Side-chain replacements in an antibody Fv directed at a cold-shock protein

A tryptophan, the only one in its chain, marks the site studied here on a cold-shock protein from Streptomycetaceae. Around it lie strands bearing phenylalanines and a histidine, and loops bearing lysines. Every structure and outcome below comes from computation, and no affinity has been measured.

Target sequence: MSYDNKAEGQVKWFNSEKGFGFIAQDSEPDKPLPDVFVHYSAIIVEPGKYRELVDGQRVRFLITRGQKGLQAEEVEPLSKPVQGAHHRH

Starting Fv: VH: QVQLQESGPGLVKPSETLSLTCTVSGGSSIRRDDLFGWIRQPPGKGLEWIGSILGSGVTYYNPSLKSRVTISVDTSKNQFSLKMNSMTAADTAVYYCAREDFDDIKGGKFNFVFFIAYWGQGTLVTVSS VL: QSALTQPPSVSGAPGQRVAISCTGSSANIGGGIFVHWYQQLPRTAPKLLIYGSDKRPSGVPDRFSGSQSGTSASLVITGLQPEDEADYFCQSDDTSTDSEVFGTGTKVTVL

Structure prediction before any mutation:
């Protein structure tokens, strides 16, 4: 089933050792949206890649009601894997 | 090894603003992923969470107190602060600052937890008419 | 707001077993959200005792154990000792209010 409720945003920060961070949702300047908690277990990765994000990375995700406010699920990195994005792996 | 110390006035007049600071020591500087909290306990009563703040500045507030509470962090001073407006006698309590730790734990609805790992000694704040 | 419910007190003789219940709702414990336990000795700050419902931090004796099922969590103290006389609080998150919530507290008395 496909829902048109996916959000997009930019990783505000991510701590790769602890495996969590926050996403700043895309919003209009006069209609700010809350930051969204992300845990590494919610990150969609290709087999063999680390479940991690980097500061500033573009992402698409579902928002759910989390343990401490909004939480991201099914987090899909939008950066292209063919360039620069592989230097950490 | 992390140590937390509350500081501020022990006496506040009704209708005035409480201002408390917690100094964090015994570890590295406050990081954006460090979560800190304020909890209070009226004499002889239970614990009430006031709110929490990440080193990044993200805040969480008890809805029943949110209209009069502001929590802030100053990473350059390794401190975070509580301001609570419009104090009344009902706000007389021991105020604790705290640090929460994070752990991955499977088997629940969420595969992680935050829990209060370190508590300050607490400071009694009396609201006197 | 809504607190987790604990018995006001429990008691036992040295060496005995006591259990402390912590009952919540579908918005917290019943929703599968983990429970933490804190020990507060007289006139002191609380101290972490159990986190994630059943995990003991370093330095906590193995006579303390925790569990969670349904809308409730439980703290068990076996081999009760005089120094276990304290107030015990459970704590969880409540997703309906985006709050950290504490239990009402239980005084353990060692007879």
């Amino acid at each position: 089933m496909s829902y048109d409720n996916k959000a997009e945003g930019q990783v505000k920060w991510f701590n790769s050792e602890k495996g969590f961070g926050f996403i700043a949702q895309d919003s209009e300047p006069d209609k700010p949206l809350p930051d969204v908690f992300v845990h590494y277990s919610a990150i969609i990765v290709e087999p063999g890649k680390y479940r991690e994000l980097v500061d500033g990375q573009r992402v698409r995700f579902l928002i759910t009601r989390g343990q401490k406010g909004l939480q991201a699920e099914e987090v899909e990195p939008l950066s292209k894997p063919v360039q620069g994005a592989h230097h950490r792996h | 090894q992390v140590q937390l110390q509350e500081s501020g006035p022990g006496l506040v007049k009704p209708s005035e603003t409480l201002s408390l600071t917690c100094t964090v020591s015994g570890g590295s500087s406050i990081r954006r992923d460090d979560l800190f909290g304020w909890i209070r306990q009226p004499p002889g009563k239970g614990l009430e969470w006031i709110g929490s703040i990440l080193g990044s500045g993200v805040t969480y507030y008890n809805p029943s107190l949110k209209s009069r509470v502001t929590i802030s962090v100053d990473t350059s001073k390794n401190q975070f602060s509580l301001k609570m407006n419009s104090m009344t006698a009902a706000d007389t309590a021991v105020y604790y600052c705290a640090r929460e730790d994070f752990d991955d734990i499977k088997g629940g609805k969420f595969n992680f937890v935050f829990f209060i790992a370190y508590w300050g000694q607490g400071t009694l704040v009396t609201v006197s008419s | 707001q809504s607190a987790l419910t604990q018995p006001p007190s429990v008691s036992g003789a040295p060496g005995q077993r006591v259990a402390i219940s912590c009952t919540g709702s579908s918005a917290n414990i019943g929703g599968g959200i983990f429970v933490h336990w804190y020990q507060q000795l007289p006139r002191t700050a609380p101290k972490l005792l159990i986190y994630g419902s059943d995990k003991r931090p370093s330095g906590v004796p193995d006579r303390f154990s925790g569990s969670q099922s349904g809308t409730s969590a439980s703290l068990v103290i076996t081999g009760l000792q005089p120094e276990d006389e304290a107030d015990y609080f459970c704590q969880s998150d409540d997703t309906s209010t985006d709050s950290e919530v504490f239990g009402t507290g239980t005084k353990v008395t060692v007879l």

Binder residues are labelled VH or VL and numbered sequentially along each chain; unlabelled residues are the target's. Each variant is compared with its parent, the best design so far.

The VH V58->I form of the binder is predicted to grip the target more tightly, and becomes the parent. Both side chains rest on F22 from CDR-H2. The extra carbon may fill the space beside that ring better, although the contacts show little difference.

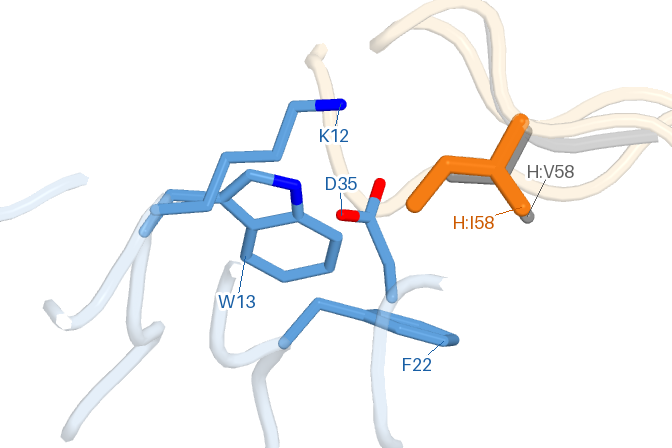
VH V58->I near K12, W13, F22 and D35, with the old side chain gray, the new one orange and target residues blue. The close-ups each come from a single predicted structure, whose polar contacts are dashed; the text follows the consensus of the predictions, so the two can differ.

VH D33->N with VH F102->Y is a large predicted regression. In the parent, VH D33 of CDR-H1 lies against W13 and F20, hydrogen-bonds to N15 and pairs with K18, while VH F102 of CDR-H3 touches K18 and F20. The variant cannot be placed reliably, so neither the lost charge nor the added hydroxyl can be singled out.

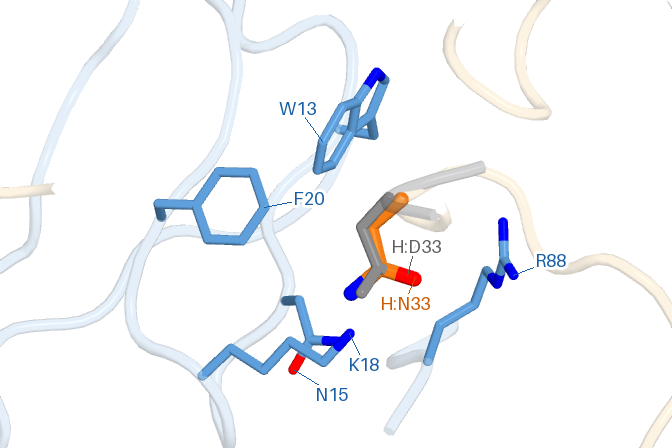
VH D33->N, laid onto the parent's pose, near W13, N15, K18 and F20.

In our computational screen, VH F114->G with VL S96->G is predicted to weaken binding greatly. No dependable pose emerges. Glycine removes the CDR-H3 ring that meets F20, F37 and K68, and may loosen CDR-L3, where the backbone of VL S96 bonds to R65.

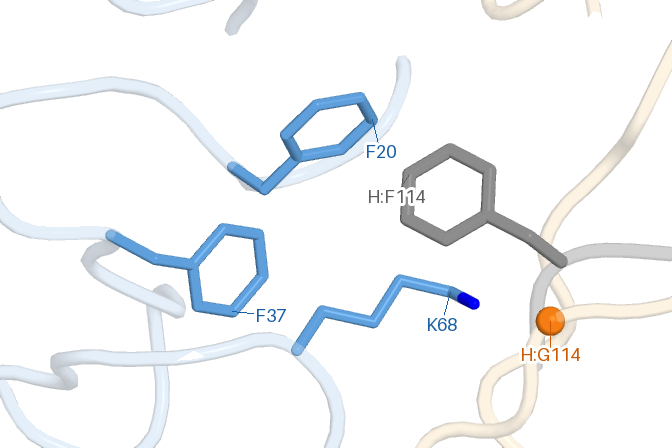
VH F114->G near F20, F37 and K68.

With VH D33->L and VH F110->N, the modelled grip is far looser. Leucine cannot reproduce the polar bonds to N15 and K18, and asparagine offers less surface than the CDR-H3 ring lying along G66, Q67 and Q71. Either could matter, as the pose is uncertain.

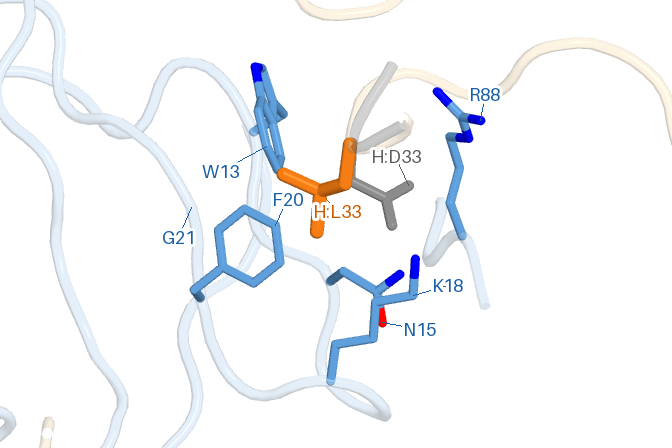
VH D33->L, laid onto the parent's pose, near W13, N15, K18 and F20.

VH D33->Y alone is a severe predicted setback. Although the model gives no trustworthy arrangement, the cause is isolated to one position. A bulky, neutral ring seems a poor substitute for a carboxylate beside N15 and K18.

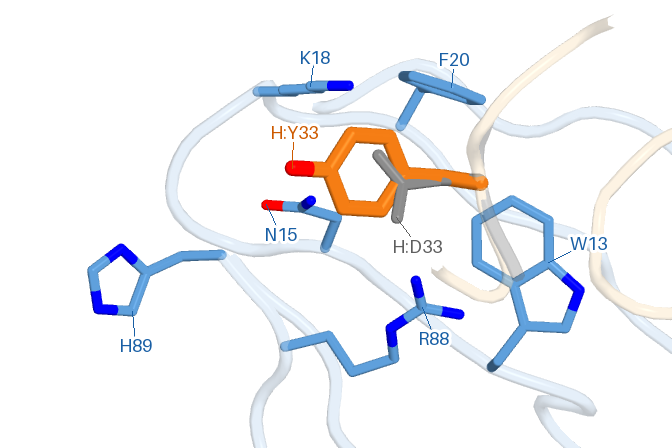
VH D33->Y, laid onto the parent's pose, near W13, N15, K18 and F20.

VH D33->E with VL D98->F is predicted to strengthen binding, and both are carried forward. Glutamate keeps the N15 hydrogen bond and the neighbours of aspartate, though the salt bridges from VH positions 33 and 34 to K18 lapse. In CDR-L3, phenylalanine extends a contact with G69 to R65 and K68, and VH L35 and VH E100 also engage K68. The credit cannot be divided, but an acid appears to suit VH position 33.

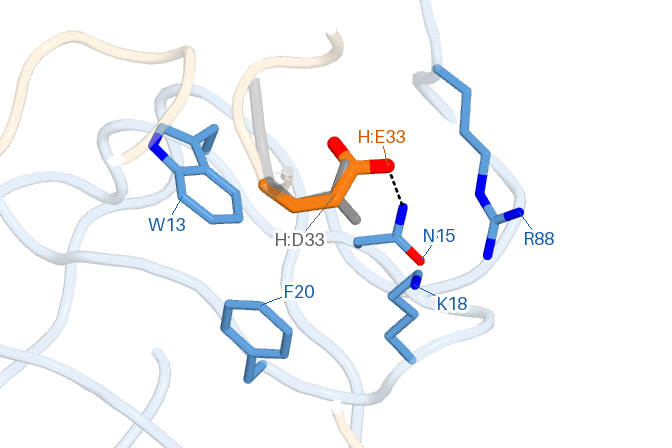
VH D33->E near W13, N15, K18 and F20.

The Fv carrying VH S56->R and VH F102->R is expected to hold the target far less tightly. The small CDR-H2 serine had hydrogen-bonded to W13, and the phenylalanine had lain against K18 and F20. Long cations may be crowded or repelled near these lysine-flanked rings, but no credible pose is available to confirm it.

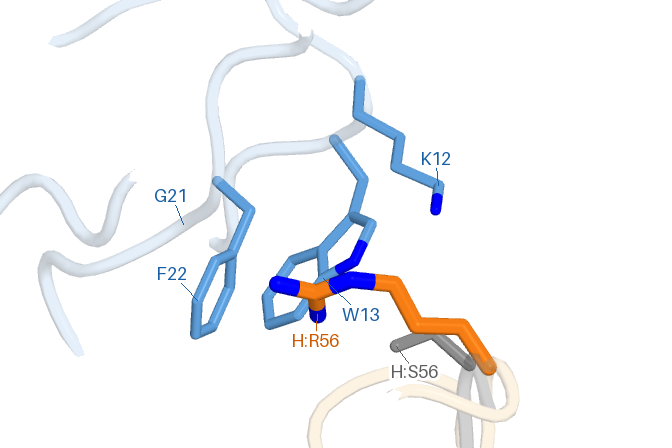
VH S56->R, laid onto the parent's pose, near K12, W13 and F22.

VH I58->V with VH E100->D falls far behind the parent in prediction. Valine keeps F22 but loses the contact isoleucine now makes with D35, and the shortened CDR-H3 acid no longer pairs with K68. The bond from VH S56 to W13 and the contact of VL F98 with K68 also disappear. Reach may matter at both positions.

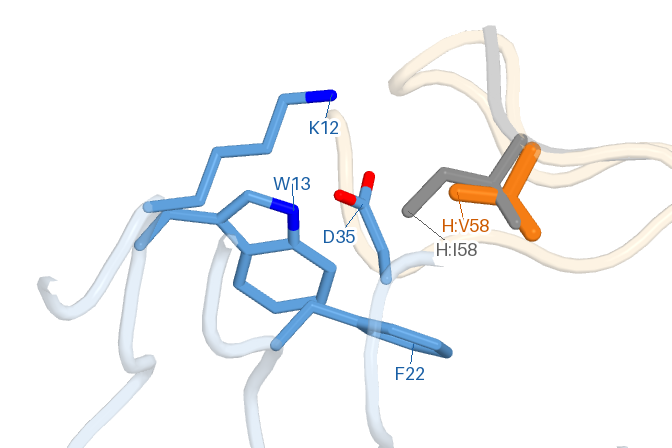
VH I58->V near W13, F22 and D35.

The screen predicts much weaker binding for VH F112->L with VL D93->R. In CDR-H3, leucine retains F37 and H39, gains F20 and a backbone bond to Q67, and loses Q71. In CDR-L3, an acid that bonded to Q67 and paired with K68 becomes a positive charge beside that lysine. Repulsion is a plausible cause, and renewed salt bridges to K18 do not compensate.

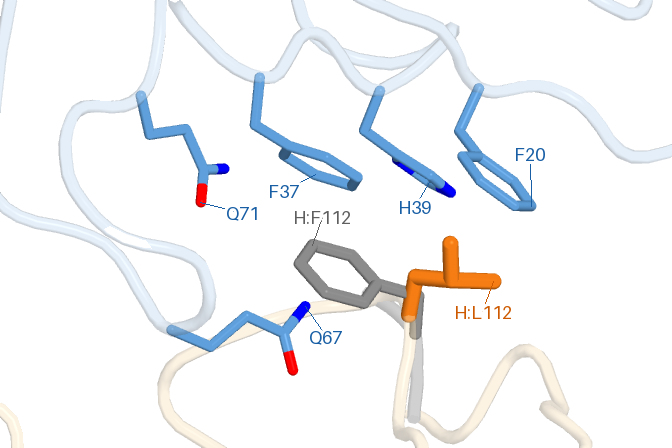
VH F112->L near F20, F37, H39, Q67 and Q71.

VH L54->F with VL T95->I tightens the modelled grip, giving a new parent. The CDR-H2 ring reaches F20 as well as F22, while the CDR-L3 isoleucine keeps the backbone bond to R65 and adds contact with G66. Hydrogen bonds form from VH Y60 to the K68 backbone and from the VH F112 backbone to Q67, although other contacts with these two target residues lapse. Either replacement may help by covering more surface.

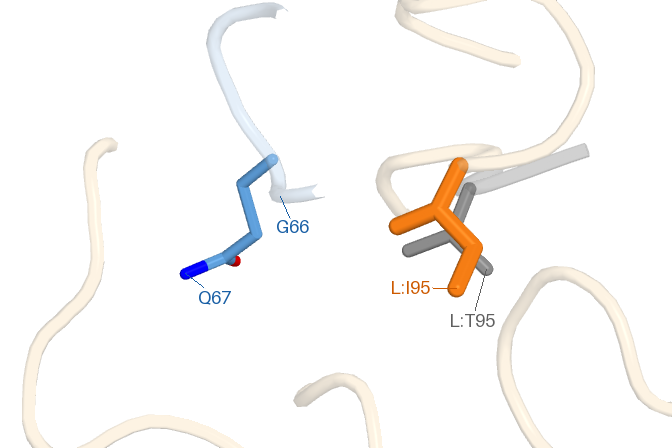
VL T95->I near G66 and Q67.

VH F114->I is a predicted regression. Isoleucine still touches K68 but loses F20 and F37, and neighbouring contacts shift, with VH F102 moving onto F37. The ring probably spans the target's two phenylalanines in a way that a shorter, branched chain cannot.

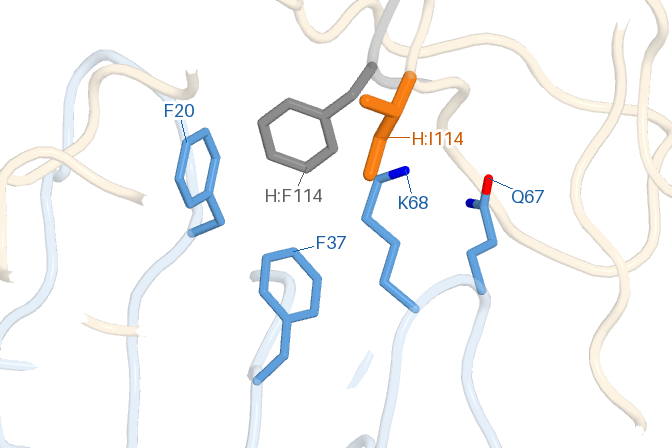
VH F114->I near F20, F37 and K68.

The reversion VL F98->D is predicted to leave binding about the same, so phenylalanine stays. A ring against R65, G69 and L70 gives way to an acid that pairs with R65 and still touches G69. Packing and charge pairing seem comparably useful here.

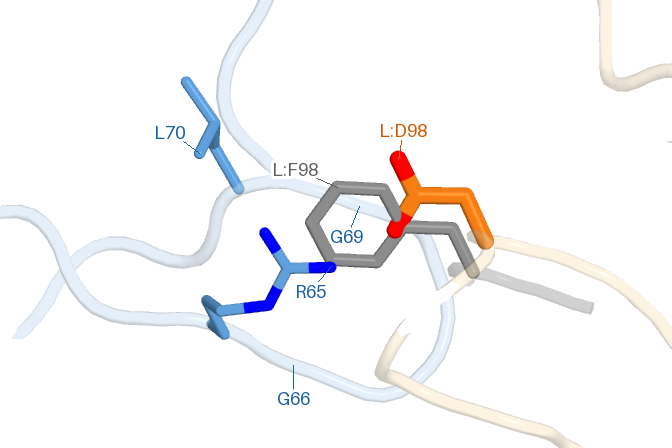
VL F98->D near R65, G69 and L70.

The form with VH F110->L and VL S96->A is expected to grip about as tightly as the parent, and is not adopted. Leucine keeps Q67 but gives up G66 and Q71, perhaps offset as VH E100 regains K68 and VH N111 meets S41. Alanine preserves the bond to R65, which needs only the backbone.

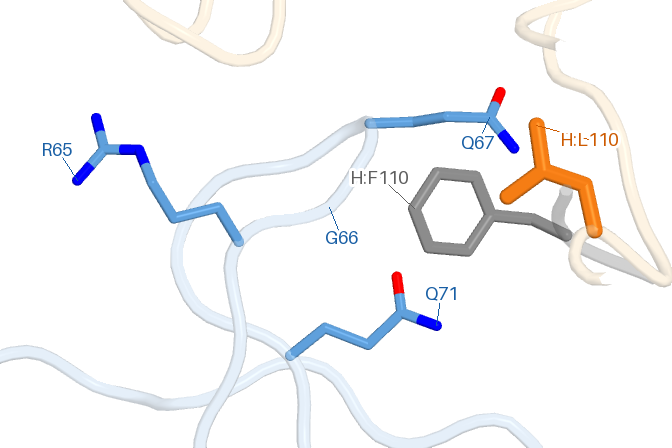
VH F110->L near G66, Q67 and Q71.

VH F102->I with VH F110->Y brings no clear predicted change, and the parent stands. Isoleucine holds F20 but loses K18 and H39. Tyrosine keeps G66 and trades Q67 and Q71 for a hydrogen bond to the R65 backbone, while VH D104 gains one to Y40. Both positions appear to allow some variation.

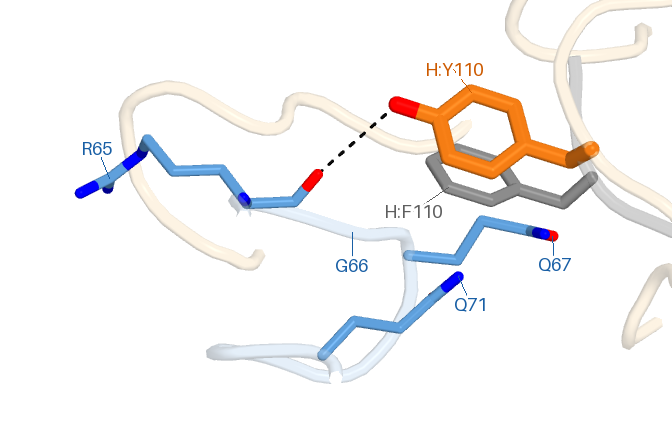
VH F110->Y near R65, G66, Q67 and Q71.

Computed binding weakens with VH D104->W and VH F114->L. In CDR-H3, tryptophan exchanges a hydrogen bond to H39 for packing against H39 and Y40. Leucine, like isoleucine before it, keeps only K68. Losing F20 and F37 could explain the result, leaving the effect of tryptophan unresolved.

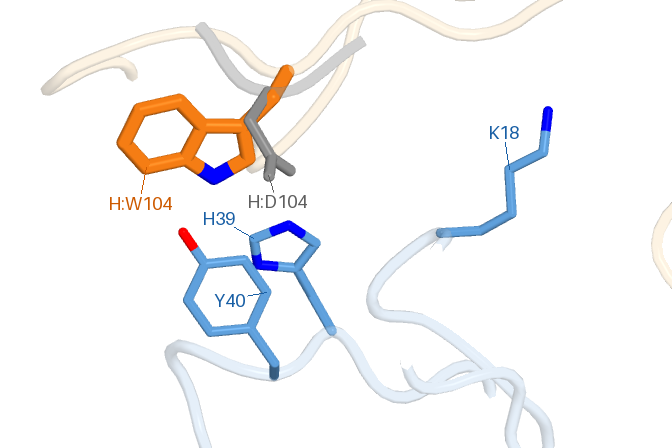
VH D104->W near H39 and Y40.

VH S56->L with VL I95->Y is predicted to loosen the grip sharply. Leucine touches K12 and W13 but cannot hydrogen-bond to the indole. Tyrosine retains the backbone bond to R65 but loses G66, and VH F112 loses its bond to Q67. Either enlargement may be responsible.

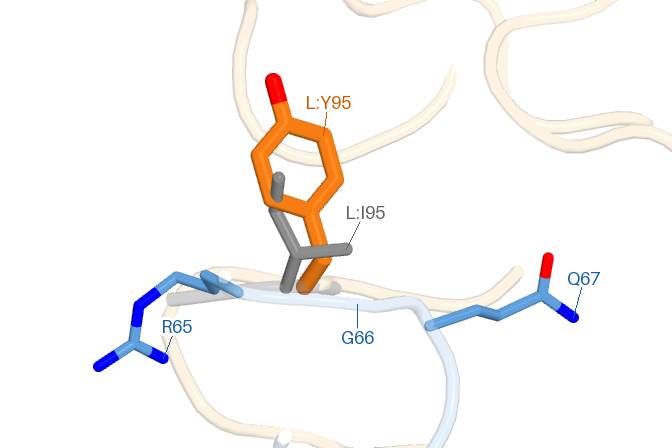
VL I95->Y near R65, G66 and Q67.

VL S96->E comes out level with the parent in prediction and is not retained. The backbone bond to R65 persists, and the new acid forms no salt bridge with it, though VH E100 regains K68. The side chain here seems to contribute little.

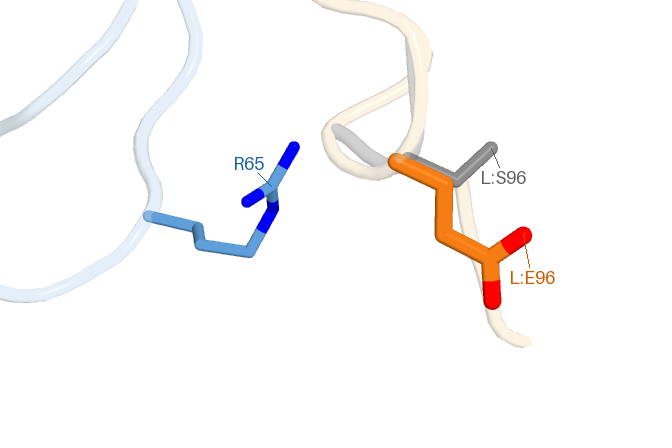
VL S96->E near R65.

The best design combines VH D33->E, L54->F and V58->I with VL T95->I and D98->F. It has a confidently modelled interface and is predicted to bind far better than the starting Fv.

Final Fv: VH: QVQLQESGPGLVKPSETLSLTCTVSGGSSIRREDLFGWIRQPPGKGLEWIGSIFGSGITYYNPSLKSRVTISVDTSKNQFSLKMNSMTAADTAVYYCAREDFDDIKGGKFNFVFFIAYWGQGTLVTVSS VL: QSALTQPPSVSGAPGQRVAISCTGSSANIGGGIFVHWYQQLPRTAPKLLIYGSDKRPSGVPDRFSGSQSGTSASLVITGLQPEDEADYFCQSDDISTFSEVFGTGTKVTVL

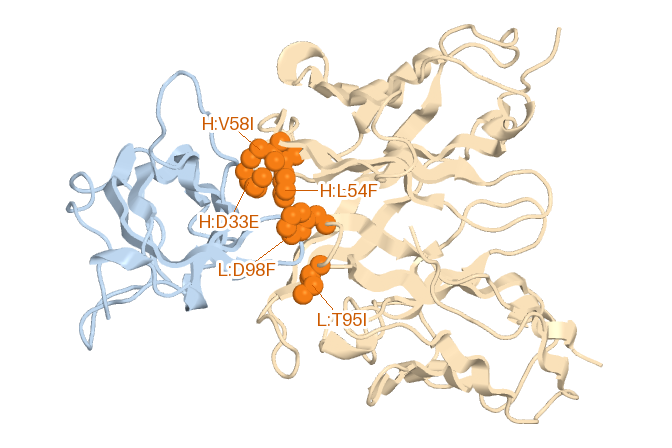
The final complex, with the target pale blue, the binder pale orange and side chains that differ from the start as orange spheres.

The predictions favor a binder that covers the target's aromatic face and supplies polar partners at its edges. The clearest preferences are phenylalanine at VH 114, across F20 and F37, isoleucine over valine at VH 58, beside F22, and an acid at VH 33, beside N15. Paired replacements give weaker support to phenylalanine at VH 54 and 112, serine at VH 56 for bonding to W13, isoleucine at VL 95, and, near K68, aspartate at VL 93 and glutamate at VH 100. VL 95 and 96 hold R65 through their backbones, and VL 96, VL 98, VH 102 and VH 110 accept some variety. The models argue against neutral residues at VH 33, smaller side chains at VH 114, bulk at VH 56 and arginine near the target's lysines.